Designing a minibinder against a Bacteroidota redoxin domain-containing protein

The target was a redoxin domain-containing protein from Bacteroidota: MIRFTFFLLLALAGCSPAPKKSQQLMLRDIRLSDLNGKPVDVSQYDGKTVLVNFWATWCKPCLQEMPSLASAQSQLKDKPIVFLFASSETLEQITRFKNKQKFEFNYLHLGNMEELNIQALPTTFIFNKTGELEFSEVGFRDWTSAESQQIIAKVLNTL

The starting binder was: QDPDGADDVVALGNPDGPGDDGMPDFDTEEELEAFLEKNRRYLEELREQYRNDPERFRRIERAFRYYERKLRRYYRRRQRRRRQ

In silico complex, binder last:
């Protein structure tokens, strides 16, 4: 039994890095609603880079990176980029957090976290001007760092 | 206590999260093990994604191991209560 499983695992590990071209995650695959429960039509962001930060009110490293996300958003206010902050928590939980803190974020409800295979927070996706995923990362990041600025600038310059 | 480096990432197990006592509940050990296997497959995907950043992967892996231990302790406590 275990010997057959071992052969199978080795074959799978050797065959398949995630293909990027035909199965790439698109911005339209993310189901978002505003804090009144109204669906967000992401086509309004066509022609813009879109950074989606996945977070939760109980996620300590999510909260720890928010000041750097606020600074990055402010520094990029004149660029064609939108920052979205998506949580799968209830509208009440998200609204309470928004009202207790000072960040000027676009807080949205996420309806399909499991379909996106997001199993750790924080997670950040950056989509290019045509809604194609260009960058994804799991874990805390200082979004004002030189490396982070280069990541965002690279996506801004795609297409 | 939280493991070193767990501050960088938290693993999901329930929408209520690990900080609010919303631990997932399973009726059988088979359900628990299937859930943990899903987490291990995701962790293997992240190992490949971060093959050039092994320190980030080690921090993620530690967070998942910590969560797995909490979840197993919670499941075993629930099973003892059900037997009583």
């Amino acid at each position: 039994m275990i010997r057959f499983t071992f052969f199978l695992l080795l074959a799978l590990a050797g065959c398949s890095p995630a293909p990027k071209k035909s199965q790439q995650l698109m911005l339209r695959d993310i189901r978002l609603s505003d804090l009144n429960g109204k669906p967000v039509d992401v086509s309004q962001y066509d022609g813009k880079t879109v950074l989606v930060n996945f977070w939760a009110t109980w996620c300590k490293p999510c909260l720890q990176e928010m000041p750097s996300l606020a600074s990055a958003q402010s520094q990029l206010k004149d660029k064609p980029i939108v920052f979205l902050f998506a949580s799968s928590e209830t509208l009440e939980q998200i609204t309470r957090f928004k009202n207790k803190q000072k960040f000027e974020f676009n807080y949205l409800h996420l309806g399909n976290m499991e379909e996106l295979n997001i199993q750790a927070l924080p997670t950040t996706f950056i989509f290019n001007k045509t809604g194609e995923l260009e960058f994804s990362e799991v874990g805390f990041r200082d979004w004002t760092s030189a490396e982070s600025q280069q990541i965002i600038a690279k996506v801004l310059n795609t297409l | 206590q939280d493991p070193d480096g767990a501050d960088d990432v938290v693993a999901l197990g329930n929408p209520d999260g690990p900080g609010d006592d919303g631990m997932p509940d399973f009726d059988t050990e088979e359900e628990l093990e299937a859930f943990l296997e899903k987490n291990r497959r995701y962790l293997e995907e992240l190992r490949e994604q971060y093959r050039n950043d092994p320190e980030r992967f080690r921090r993620i892996e530690r967070a998942f191991r910590y969560y797995e231990r909490k979840l197993r302790r919670y499941y075993r406590r629930r099973q003892r209560r059900r037997r009583q």

All structures and effects described here came from computation, not from experiment.

The first design, with binder changes L12→D, P15→L and K38→I, was expected to fall far behind the starting sequence, which remained the reference. Loop residue L12 had nestled among the target's W58, M113, I118, Q119 and L121, while P15 and K38 made little contact. The variant could not be placed reliably, but a charged aspartate plausibly suited that largely greasy patch poorly.

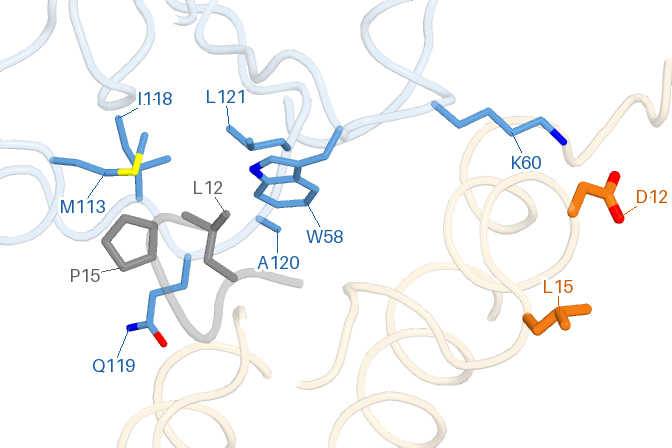
L12→D and P15→L are overlaid on the reference pose near target W58, M113 and L121, with old side chains gray, new ones orange and target residues blue. In every panel, a dashed line is a polar contact in that particular model; the text follows the consensus of the predictions, so the two can differ.

Next came V10→Y, Y50→S and R56→V, and the predicted hold was far looser. The binder's V10 had rested against target W58, C59, P61 and L121, while its helical Y50 and R56 hydrogen-bonded to the backbone of target V138. No dependable complex emerged. Crowding by tyrosine or loss of those bonds could have been responsible.

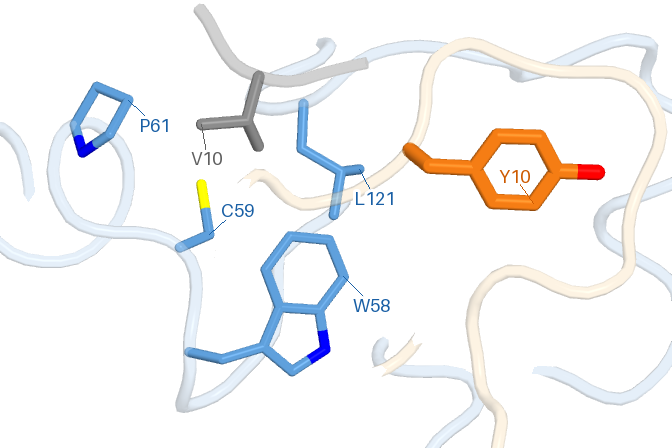
V10→Y is overlaid on the reference pose beside target W58, C59, P61 and L121.

Compared with the reference, L12→M with I60→L was predicted to enhance affinity greatly. Methionine traded leucine's broad loop contacts for one with target A120, and L60, in the second helix, met target V138 as isoleucine had. Both changes preserved hydrophobic character, but the contacts did not explain the gain. This design became the reference.

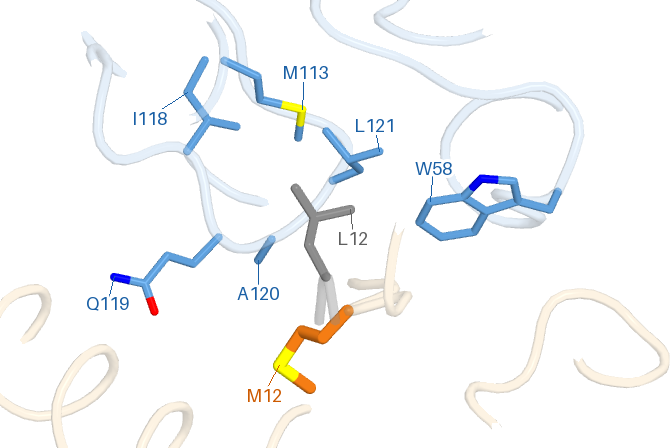
L12→M is shown among target W58, M113, Q119, A120 and L121.

Once A11→V and E45→A were in the sequence, computed affinity was lower. A11 had fitted against target C59 and P61 and bonded backbone to backbone with L121, whereas the branched valine only grazed Q119 and A120. In the binder's first helix, alanine could not replace E45's hydrogen bond to target N117. Either loss may have mattered.

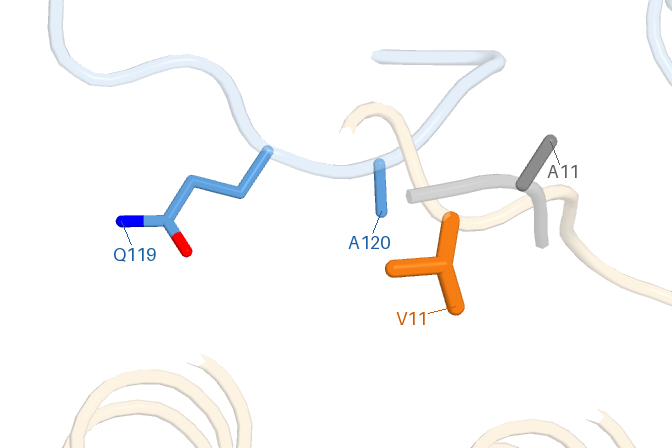
A11→V appears near target Q119 and A120, with the old binder overlaid on the new pose.

In the modelled complex, A11→E with K38→H reduced affinity sharply. Glutamate kept alanine's contacts and added target W58, while histidine, in the first helix, hydrogen-bonded to target Q119 where lysine had leaned on it. The contacts gave no clear explanation, although a charge beside nonpolar residues may have been costly.

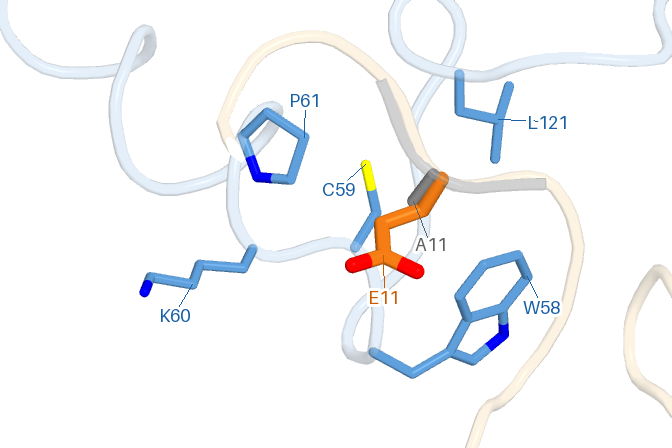
A11→E is shown beside target W58, C59, P61 and L121.

If tested, G22→M with F64→M would be expected to trail the reference badly. Loop residue M22 only brushed target E89, and M64, in the second helix, settled against target Q119. The binder shifted, its N39 reaching Q119 while its M12 and E45 let go of target A120 and N117, apparently a poor exchange.

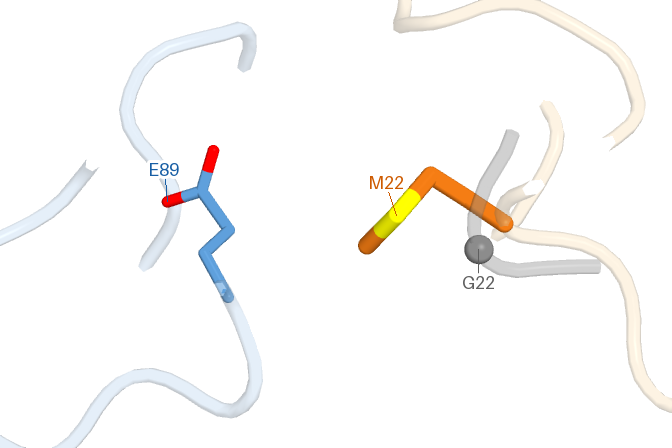
G22→M appears near target E89, with the old binder overlaid on the new pose.

The next changes were K38→E, Y42→F and D53→Y, and the predicted grip was much weaker. The binder's K38 and Y42 had both lain against target Q119. Replacing D53 removed a negative charge near target E147, in principle a relief, but the design also reversed the charge at position 38. Without a reliable structure, the cause stayed uncertain.

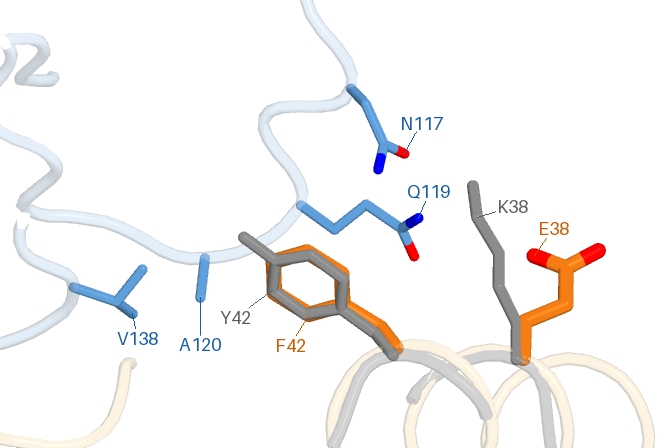
Y42→F and K38→E are overlaid on the reference pose near target N117, Q119 and A120.

Relative to the reference, V9→I, K38→L and L60→F were predicted to reduce affinity. I9 reached target A120 and V138 but lacked valine's backbone bond to F140. L38 left target Q119, while F60 stayed on V138. The binder's M12 and E45 also lost their partners, so the added hydrophobic contact seemingly did not cover the losses.

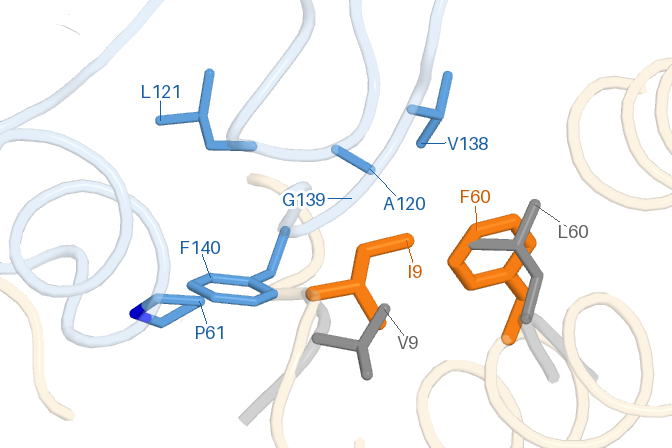
V9→I and L60→F are shown with target A120, V138 and F140.

With A11→F, R56→K and L60→V in place, computed affinity was about unchanged, and the reference stayed. Lysine kept the salt bridge to target E137 and the bond to V138's backbone, though not arginine's bonds to G139 and F140. F11 moved to target A120, and the shorter V60 lost V138. Retaining a positive charge at 56 may have cushioned these changes.

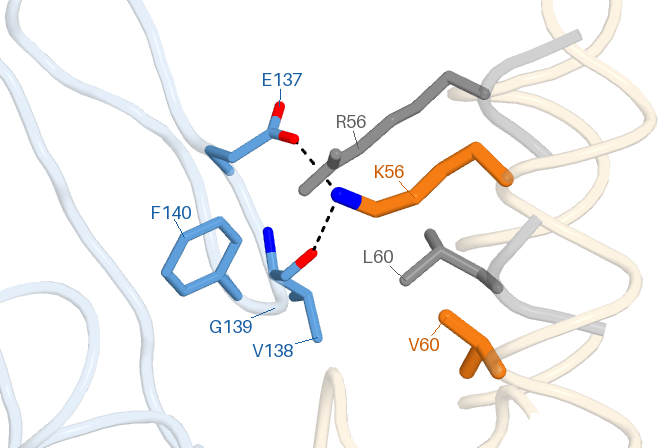
R56→K and L60→V are shown along target E137, V138, G139 and F140.

For the binder in complex, G22→M, L46→Y and Q49→L were computed to reduce affinity severely. In the first helix, L46 had touched target V138 and Q49 had hydrogen-bonded to S136 on the same target strand. A leucine side chain cannot make such bonds, and tyrosine may have been too bulky, but no trustworthy pose was available to check.

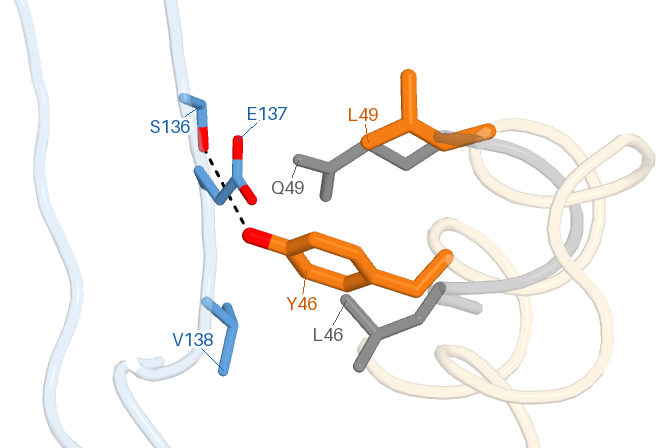
Q49→L and L46→Y are shown by target S136, E137 and V138.

A design with V9→F, Y42→I and E45→D was expected to come out far behind the reference. F9 kept the backbone bond to target F140 and added contact with G139 and F140, while I42 still met target Q119. The shorter D45 no longer reached target N117, and the binder shifted, which together may have outweighed the new packing.

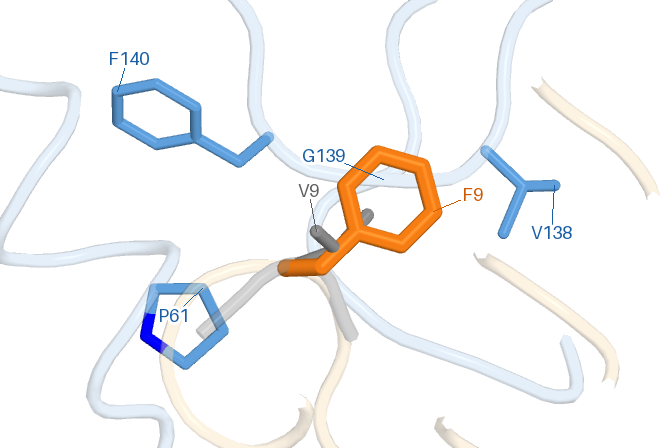
V9→F is shown near target P61, G139 and F140.

Then came A11→P with R56→E, and the predicted hold was far looser, with no credible placement. Proline lacks the backbone hydrogen that A11 may have offered target L121. Glutamate put a negative charge where R56 had paired with target E137, making repulsion a plausible cause, though the two effects were not separated.

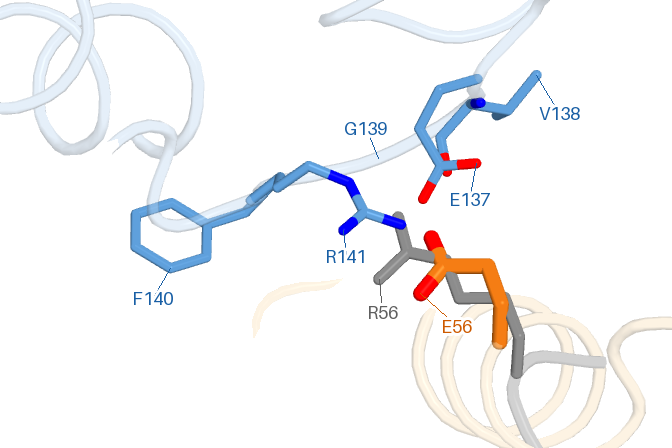
R56→E is overlaid on the reference pose beside target E137, V138, F140 and R141.

Against the reference, the loop changes D8→W, V9→G and A11→Y were predicted to lower affinity. W8 lay against target F140, and Y11 met target W58 while keeping the backbone bond to L121. G9 lost the backbone bond to F140, and its flexibility may have offset the new aromatic contacts.

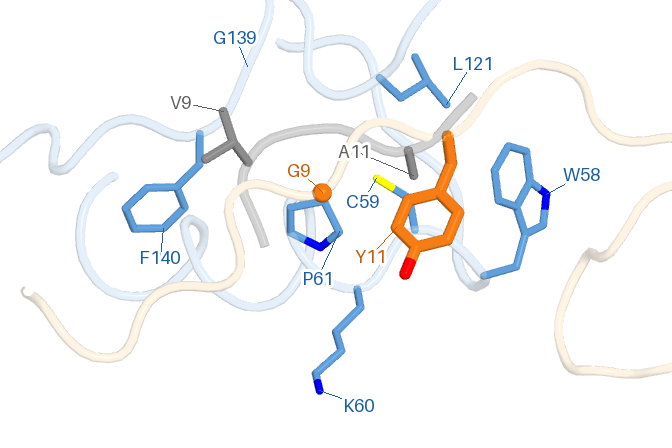
A11→Y and V9→G are shown with target W58, P61, L121 and F140.

Once M12→F, E45→H and R56→H were introduced, expected affinity was much lower. F12 still touched target A120, but H45 lost the bond to target N117. H56 stayed beside target E137 and bonded to V138, yet gave up the salt bridge and the bonds to G139 and F140. Shorter and mostly uncharged, histidine was probably a poor substitute for arginine.

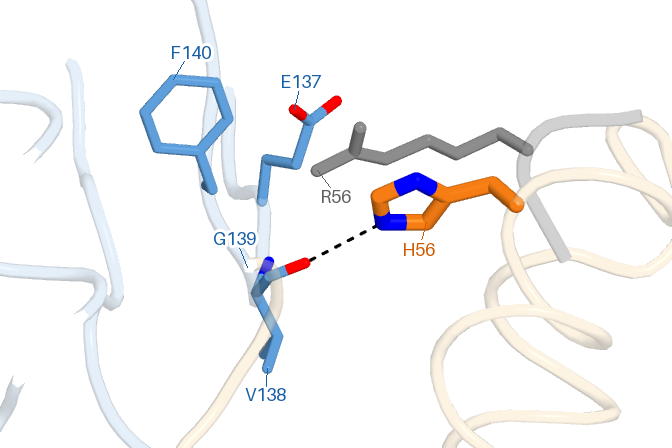
R56→H is shown along target E137, V138, G139 and F140.

In the modelled complex, A11→P, Y42→F and L71→R enhanced affinity, making this design the reference. P11 only skimmed target Q119 and A120, binder V9 gained A120, and F42 kept Q119 without tyrosine's hydroxyl. R71, in the second helix, made no lasting contact, and binder E45 and L60 lost theirs. The contacts left the gain unexplained, but it suggested that the earlier setbacks involving P11 and F42 depended on their accompanying changes.

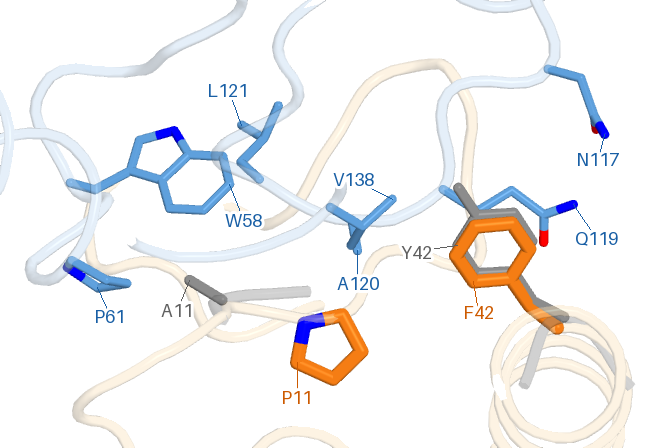
Y42→F and A11→P are shown near target P61, Q119, A120 and L121.

If tested, D16→N, G17→N and G22→E should come out ahead of that new reference, so they were carried forward. Neither loop asparagine engaged the target steadily, but E22 lay against target W58, which glycine had hardly reached. Binder E45 regained target N117 and binder Y50 met target E137, while binder V10 lost target C59. The loop may have settled more favorably, though no single change could be credited.

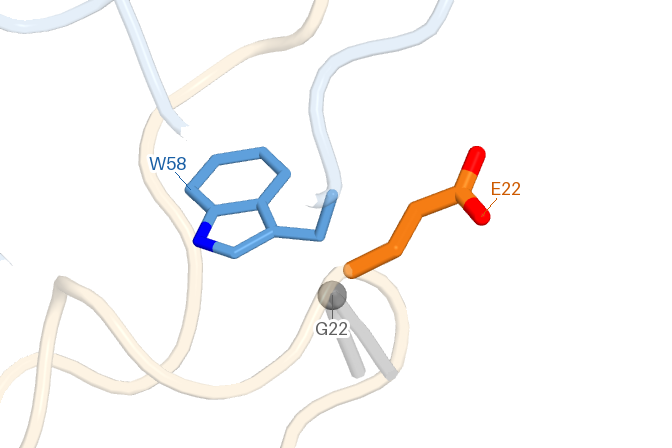
G22→E is shown beside target W58.

That design was the best overall, with predicted binding far better than the start. It carried A11→P, L12→M, D16→N, G17→N, G22→E, Y42→F, I60→L and L71→R: QDPDGADDVVPMGNPNNPGDDEMPDFDTEEELEAFLEKNRRFLEELREQYRNDPERFRRLERAFRYYERKRRRYYRRRQRRRRQ

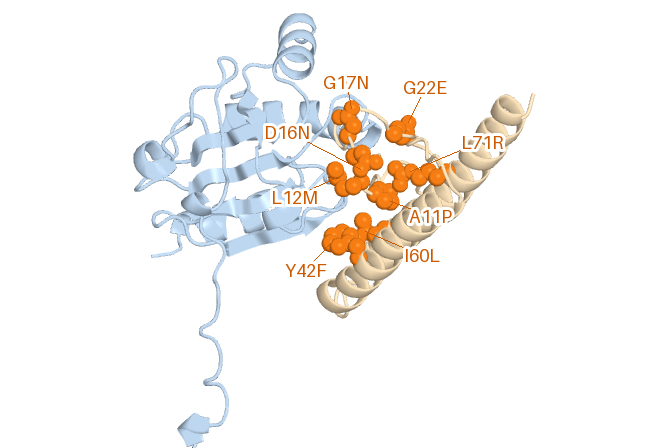
The final complex shows the target in pale blue and the binder in pale orange, with side chains that differ from the start as orange spheres.

The predictions favored a binder loop that combined backbone hydrogen bonds with moderately sized nonpolar side chains. Binder D8, V10 and M12 bonded to the backbones of target F140, L121 and Q119, respectively. V9, V10 and M12 covered the target's hydrophobic surface around W58, P61, M113 and A120, with binder E22 also meeting W58.

On the helices, the favored design placed nonpolar F42 and F64 at target A120, and L46 and L60 at target V138. Long polar side chains surrounded them: K38 paired with target E114, E45 bonded to target N117, and Q49 and Y50 reached the target's strand backbone. Position 56 appeared to need a positive charge, arginine or lysine, facing target E137.

The predictions disfavored designs with acidic residues at binder positions 11, 12 or 56, or with replacements for K38, E45, Q49 or Y50. Because every design changed several residues together, these single-position preferences remain inferences.